The target is glutaredoxin from Desulfomonile tiedjei.

Target sequence: MTDAAHHEEELNDSPDAVLVEVICERYHCVMYDYAITTVEFVAEDFEKAVRVRPVVRRGNRENAERFFELCKRNGRHLSVPTILIDGKVVFTDVPGPEELRKAIEQALDARKSVADLG

Starting minibinder sequence: DYEIKGDRLFLIFEVKPKKGIEKEAEKFVKDILKKELEKKNIKYRVRFNWQFRPKTGKLRANLIIFFKRSIDKEFVERIGKKIEEEFKKKFVNQ

This is the structural model for those sequences.
Amino acid sequence: MTDAAHHEEELNDSPDAVLVEVICERYHCVMYDYAITTVEFVAEDFEKAVRVRPVVRRGNRENAERFFELCKRNGRHLSVPTILIDGKVVFTDVPGPEELRKAIEQALDARKSVADLG
Amino acid sequence: DYEIKGDRLFLIFEVKPKKGIEKEAEKFVKDILKKELEKKNIKYRVRFNWQFRPKTGKLRANLIIFFKRSIDKEFVERIGKKIEEEFKKKFVNQ
Repeated sequence: MTDAAHHEEELNDSPDAVLVEVICERYHCVMYDYAITTVEFVAEDFEKAVRVRPVVRRGNRENAERFFELCKRNGRHLSVPTILIDGKVVFTDVPGPEELRKAIEQALDARKSVADLG
Repeated sequence: DYEIKGDRLFLIFEVKPKKGIEKEAEKFVKDILKKELEKKNIKYRVRFNWQFRPKTGKLRANLIIFFKRSIDKEFVERIGKKIEEEFKKKFVNQ
């Protein structure tokens, strides 16, 4: 708790925020563009409770390391578009805003349950 | 009864290439969307993706509109037809 709080919380705007990650490429991809658009569109309603982060599959070292970690965690090579909520694959195509909203709300509820126990 | 769920609309257009046509076409469509959707308090987001088509020599636009909440599917279809009709009049049937 103590040593991680100095750097990781500053890198993560809110430690309580649900993290929504979208796997992308360095080059233009229509499916990524649509996926990130709907994610950002829905995330607006949650303000600071949700943070959106693209993960560039063949990007810099930091992105490559995150991409590899996410692939290991989910037991597969992640394609474009893939949407992860708190590190878990939730969509592998462009979802509608309603489906995405429900998934984010479920993740927020799960976090509140854990916080209440802690 | 049941709610007809319509939370997105896909459209495809083609135009002859000319300087500034992408920006002009995007503005035209956005103006239609503003007129048709904002008076009904419908929240939306629109994205365009353009691709040159060597076989036809035309620019193709792939347009998606996301609606924050599902709306009537028949209304979505009417909006789509309205955009197609106005777009053709402005950029195709000259």

All structures and binding effects described here were predicted by computation, and none was measured.

The first step, R47Q/F67L/R69K, was predicted to be severely damaging. In the starting design, the binder's Arg47 formed a salt bridge with target Asp33 and lay against Tyr34 and Thr37. Binder Phe67 only grazed the target, and Arg69 sat near the like-charged target Arg101. The variant could not be placed reliably on the target. Neutral glutamine cannot keep a salt bridge, a plausible cause that was not tested alone. The starting design remained the parent, the best design so far, on which each step was built.

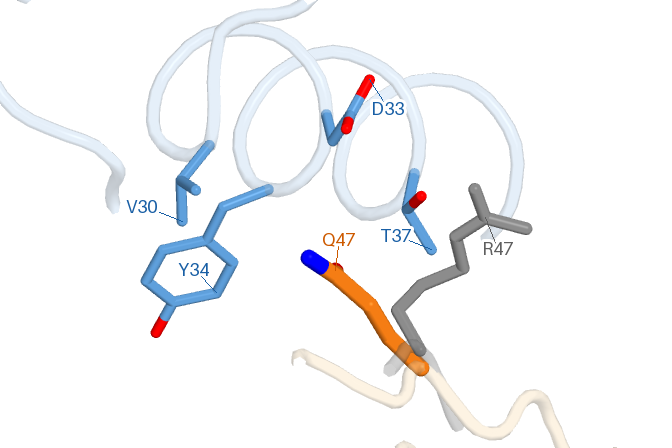
R47Q is shown near target Asp33, Tyr34 and Thr37, with the old side chain gray, the new one orange and target residues blue. Only one of the repeated predictions is pictured each time, with dashes for its possible hydrogen bonds; the text follows the consensus of the predictions, so the two can differ.

Step 2, K43E/I64Y/F66I, gave a far better predicted binder and became the parent. On the binder's third strand, Ile64 had touched only target Tyr34, whereas tyrosine also reached Thr37 and hydrogen-bonded to Thr38. Beside it, Ile66 kept the phenylalanine's contacts with target Thr37, Thr38 and Phe41 but gave up Tyr34, Val94 and Pro97. Binder position 43 stayed peripheral. The smaller residue at 66 may have made room for the tyrosine, although the mutations' contributions were not separated here.

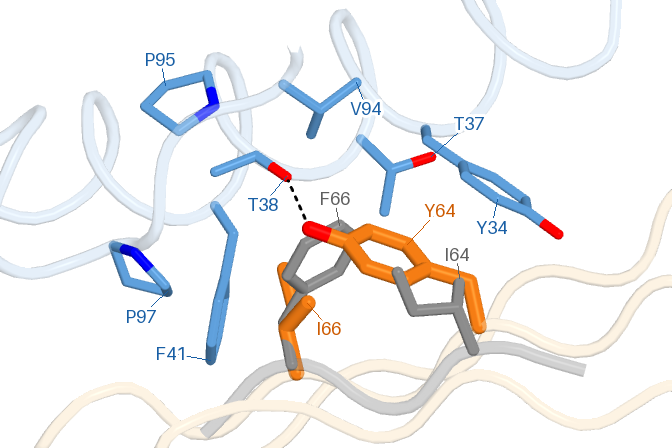
F66I and I64Y are shown with target Tyr34, Thr37, Thr38 and Phe41.

With N49D/K68H/S70N, step 3 was expected to reduce affinity sharply, and it was discarded. In the parent, Asn49 hydrogen-bonded to target His28 and Asp33, Lys68 paired with target Asp45, and the backbone of Ser70 bonded to target Glu98. No dependable complex emerged for the variant. Placing an acid beside Asp33 and removing the charge opposite Asp45 could both have contributed.

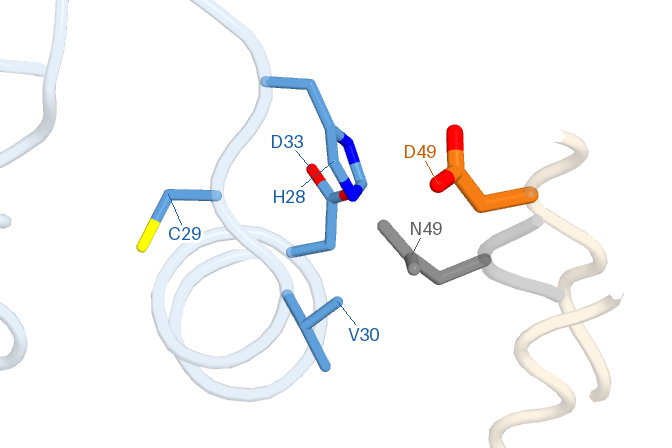
N49D is shown with target His28, Val30 and Asp33.

Y64L, in step 4, was predicted to bind more weakly, so the tyrosine stayed. Leucine still touched target Tyr34, but lost the contact with Thr37 and the hydrogen bond to Thr38. This single mutation suggested that the site rewarded a long aromatic side chain with a polar tip over a purely hydrophobic one.

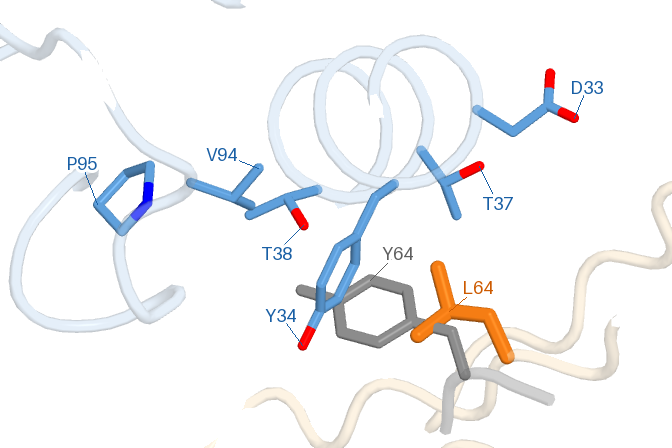
Y64L is shown with target Tyr34, Thr37 and Thr38.

Step 5 made R45S, a poorer predicted binder that was also dropped. Arg45, on the binder's second strand, had rested on target Thr37 and Phe41 and formed a salt bridge with Glu44. Serine retained only the Phe41 contact. Binder Lys68 picked up a bridge to Glu44, but this apparently did not make up for the arginine's reach and charge.

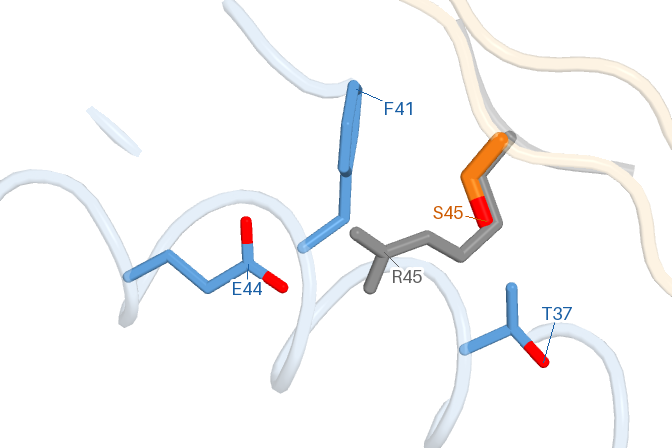
R45S is shown with target Thr37, Phe41 and Glu44.

In step 6, S70D was predicted to be highly damaging and was rejected. The backbone hydrogen bond from this binder loop position to target Glu98 gave way to simple contact. Repulsion between the two carboxylates probably disturbed the fit, and distant contacts shifted too, with binder Phe10 leaving target Tyr34.

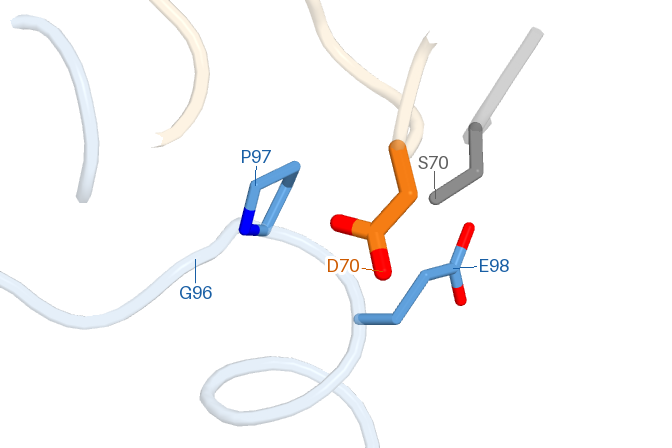
S70D is shown with target Gly96, Pro97 and Glu98.

Step 7, N49S, was predicted to be advantageous and was carried forward. Like asparagine, serine at this second-strand position hydrogen-bonded to target His28 and Asp33 and touched Val30. It also nestled against Asp33 instead of His28, while binder Arg47 gained contact with Asp33 and binder Asn62 with Tyr34. The shorter side chain may have let the strands settle closer without sacrificing polar partners.

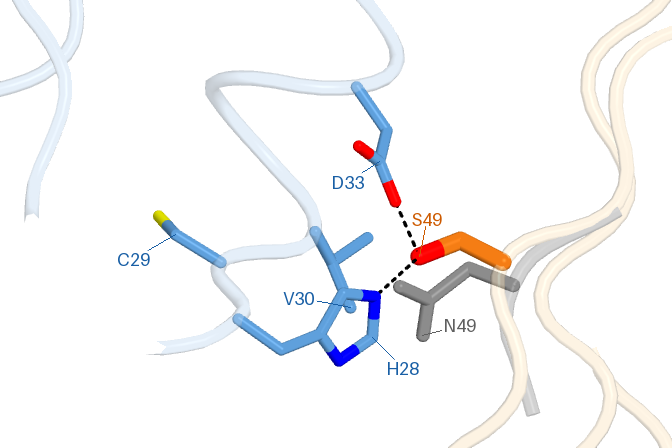
N49S is shown with target His28, Val30 and Asp33.

Q51D/K68Y/R69I followed in step 8 and was a much poorer predicted binder, leaving the parent unchanged. Binder Gln51 had touched target Val30, Lys68 had lain across Phe41 to pair with Asp45, and Arg69 had been near Arg101. The variant had no convincing bound arrangement, so any relief of repulsion from Arg101 was evidently outweighed.

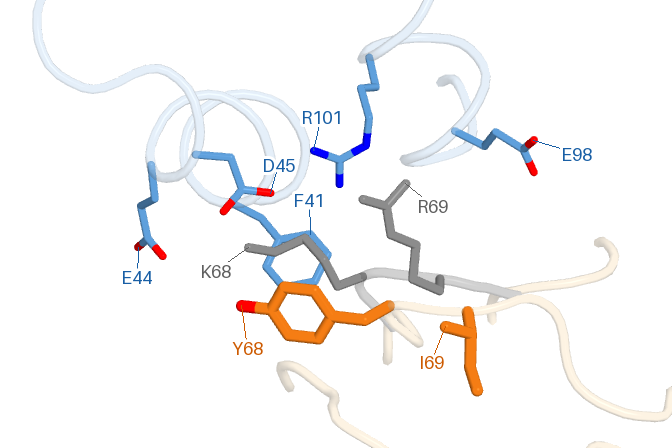
K68Y and R69I are shown with target Phe41, Asp45 and Arg101.

Step 9 changed only one residue, K68I, which was expected to reduce affinity greatly and was not kept. Again the binder found no reliable position. Lysine had offered both a hydrocarbon stem for target Phe41 and a positive tip for Asp45, whereas isoleucine is short, branched and uncharged. Losing this lysine might therefore have been enough to explain steps 3 and 8.

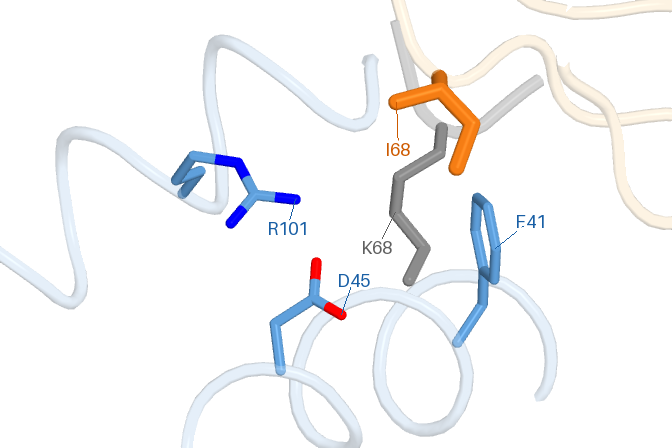
K68I is shown with target Phe41, Asp45 and Arg101.

The step 10 variant, D7A/N62D/K68R, was predicted to bind far more weakly and was set aside. The parent's Asp7 had touched target Pro97, and its Asn62 had touched Val30 and Tyr34. No trustworthy complex was obtained, even though arginine preserved the charge at binder position 68. Lysine's shape may have mattered too, but the other two mutations could equally have been responsible.

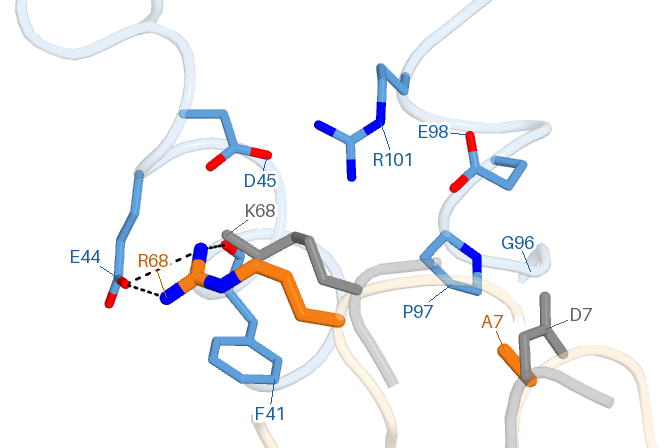
K68R and D7A are shown with target Phe41, Asp45, Pro97 and Glu98.

In step 11, Y44F/Q51E/I66L was expected to enhance affinity, and it became the parent. Leucine at binder position 66 kept isoleucine's contacts with target Thr37, Thr38 and Phe41 and added Pro97. Binder position 44 still only brushed Phe41, and Glu51 touched Val30 as glutamine had. Binder Asp7 gained a hydrogen bond to the backbone of target Glu98, despite approaching its negative charge. Fuller packing by leucine was a reasonable explanation, though it was not isolated.

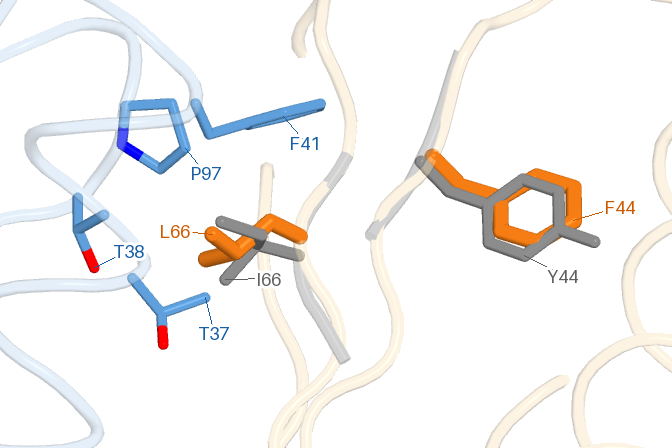
I66L and Y44F are shown with target Thr37, Thr38, Phe41 and Pro97.

Step 12, R8F/F44Y/E51Q, was predicted to be strongly damaging and was discarded. Arg8, on the binder's first strand, had hydrogen-bonded to the backbone of target Val94 and Pro95. Phenylalanine, whose ring has no such donors, kept only a contact with Gly96. The two reversions left their own contacts unchanged, which pointed to the arginine as the likeliest loss.

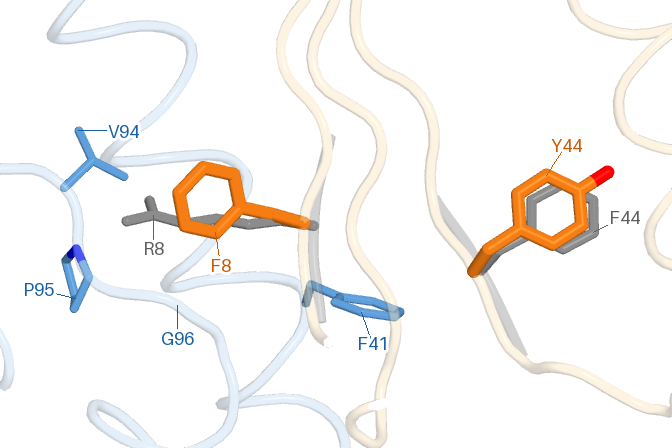
R8F and F44Y are shown with target Phe41, Val94, Pro95 and Gly96.

L66Q made step 13 a far poorer predicted binder, and leucine was retained. Glutamine hydrogen-bonded to target Thr38 and still touched Phe41, but lost Thr37 and Pro97. A new hydrogen bond apparently could not pay for putting a polar amide in this largely nonpolar site.

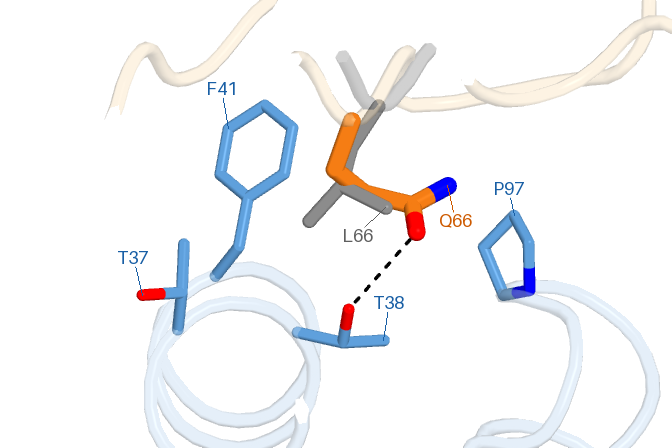
L66Q is shown with target Thr37, Thr38, Phe41 and Pro97.

Step 14, F10L/E51Q/N62D, was predicted to bind more weakly and was not adopted. Binder Leu10 touched target Tyr34 as phenylalanine had, Gln51 lost steady contact with Val30, and Asp62 kept asparagine's contacts while adding a hydrogen bond to Tyr34. These modest changes did not clearly explain the decline.

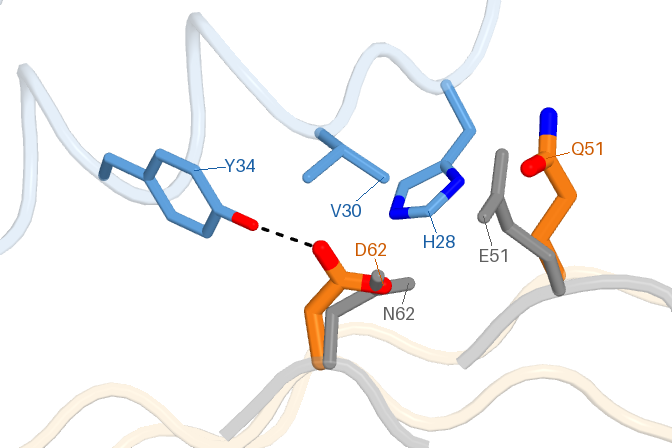
N62D and E51Q are shown with target His28, Val30 and Tyr34.

For R47W/N62Q/Y64E, step 15, affinity was expected to fall steeply, and the parent stood. Tryptophan covered target Asp33 and Thr37 but lost the arginine's salt bridge and hydrogen bond to them. Binder Gln62 left Tyr34 and scarcely reached Val30, while Glu64 lost the bond to Thr38. Trading a positive charge for a negative one along this acidic helix probably added to the cost.

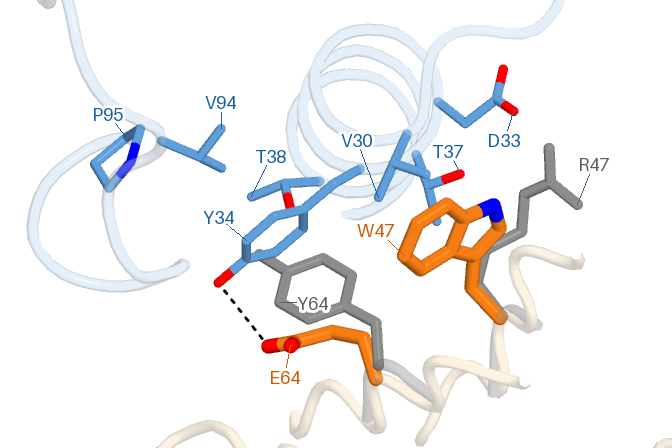
R47W and Y64E are shown with target Asp33, Tyr34, Thr37 and Thr38.

Step 16, R8Y/L66I/K68L, was predicted to be very damaging and was rejected. The variant lacked a credible binding geometry. It removed both the arginine that held the target's Val94 and Pro95 backbone and the lysine that paired with Glu44 and Asp45. Isoleucine at binder position 66 had served in earlier parents, making it the least likely cause.

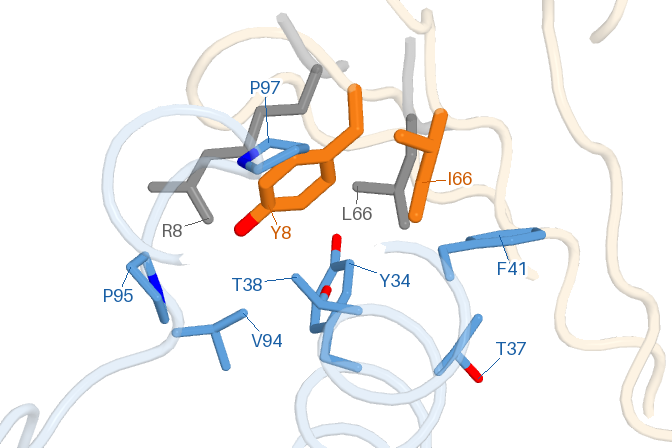
R8Y and L66I are shown with target Thr38, Phe41, Val94, Pro95 and Pro97.

The best design overall came from step 11. It carried K43E/Y44F/N49S/Q51E/I64Y/F66L, had a confidently modelled interface and was predicted to bind far more tightly than the starting design.

Final sequence: DYEIKGDRLFLIFEVKPKKGIEKEAEKFVKDILKKELEKKNIEFRVRFSWEFRPKTGKLRANLYILFKRSIDKEFVERIGKKIEEEFKKKFVNQ

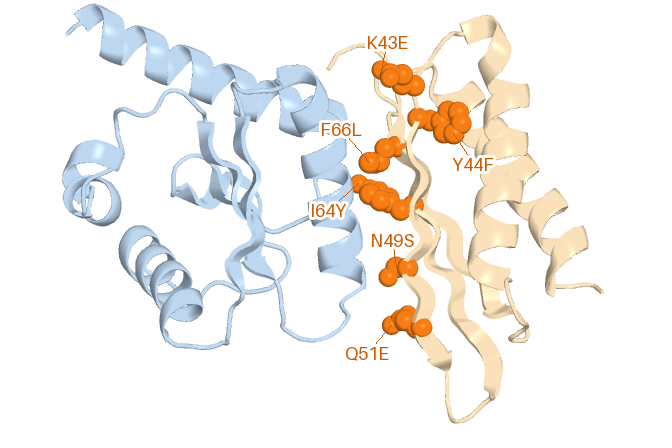
The final complex is shown with the target pale blue, the binder pale orange and the side chains that differ from the start as orange spheres.

The predictions favored a binder that covered the target helix from Val30 to Asp45, with a nonpolar center and positive charges around it. In the center, they preferred tyrosine at binder position 64, reaching target Tyr34 and Thr38, and an aliphatic residue at 66 against Phe41, with leucine in the best design. Around these, single mutations supported Lys68 opposite target Glu44 and Asp45, Arg45 opposite Glu44, and a small hydrogen-bonding serine at 49 beside His28 and Asp33. Arg47 at target Asp33 and Arg8 at the Val94 and Pro95 backbone also appeared valuable, though they were only changed in combinations. The predictions disfavored replacing Lys68, shortening Arg45 or Tyr64, putting a polar amide at 66, and placing an acid at 70 beside target Glu98.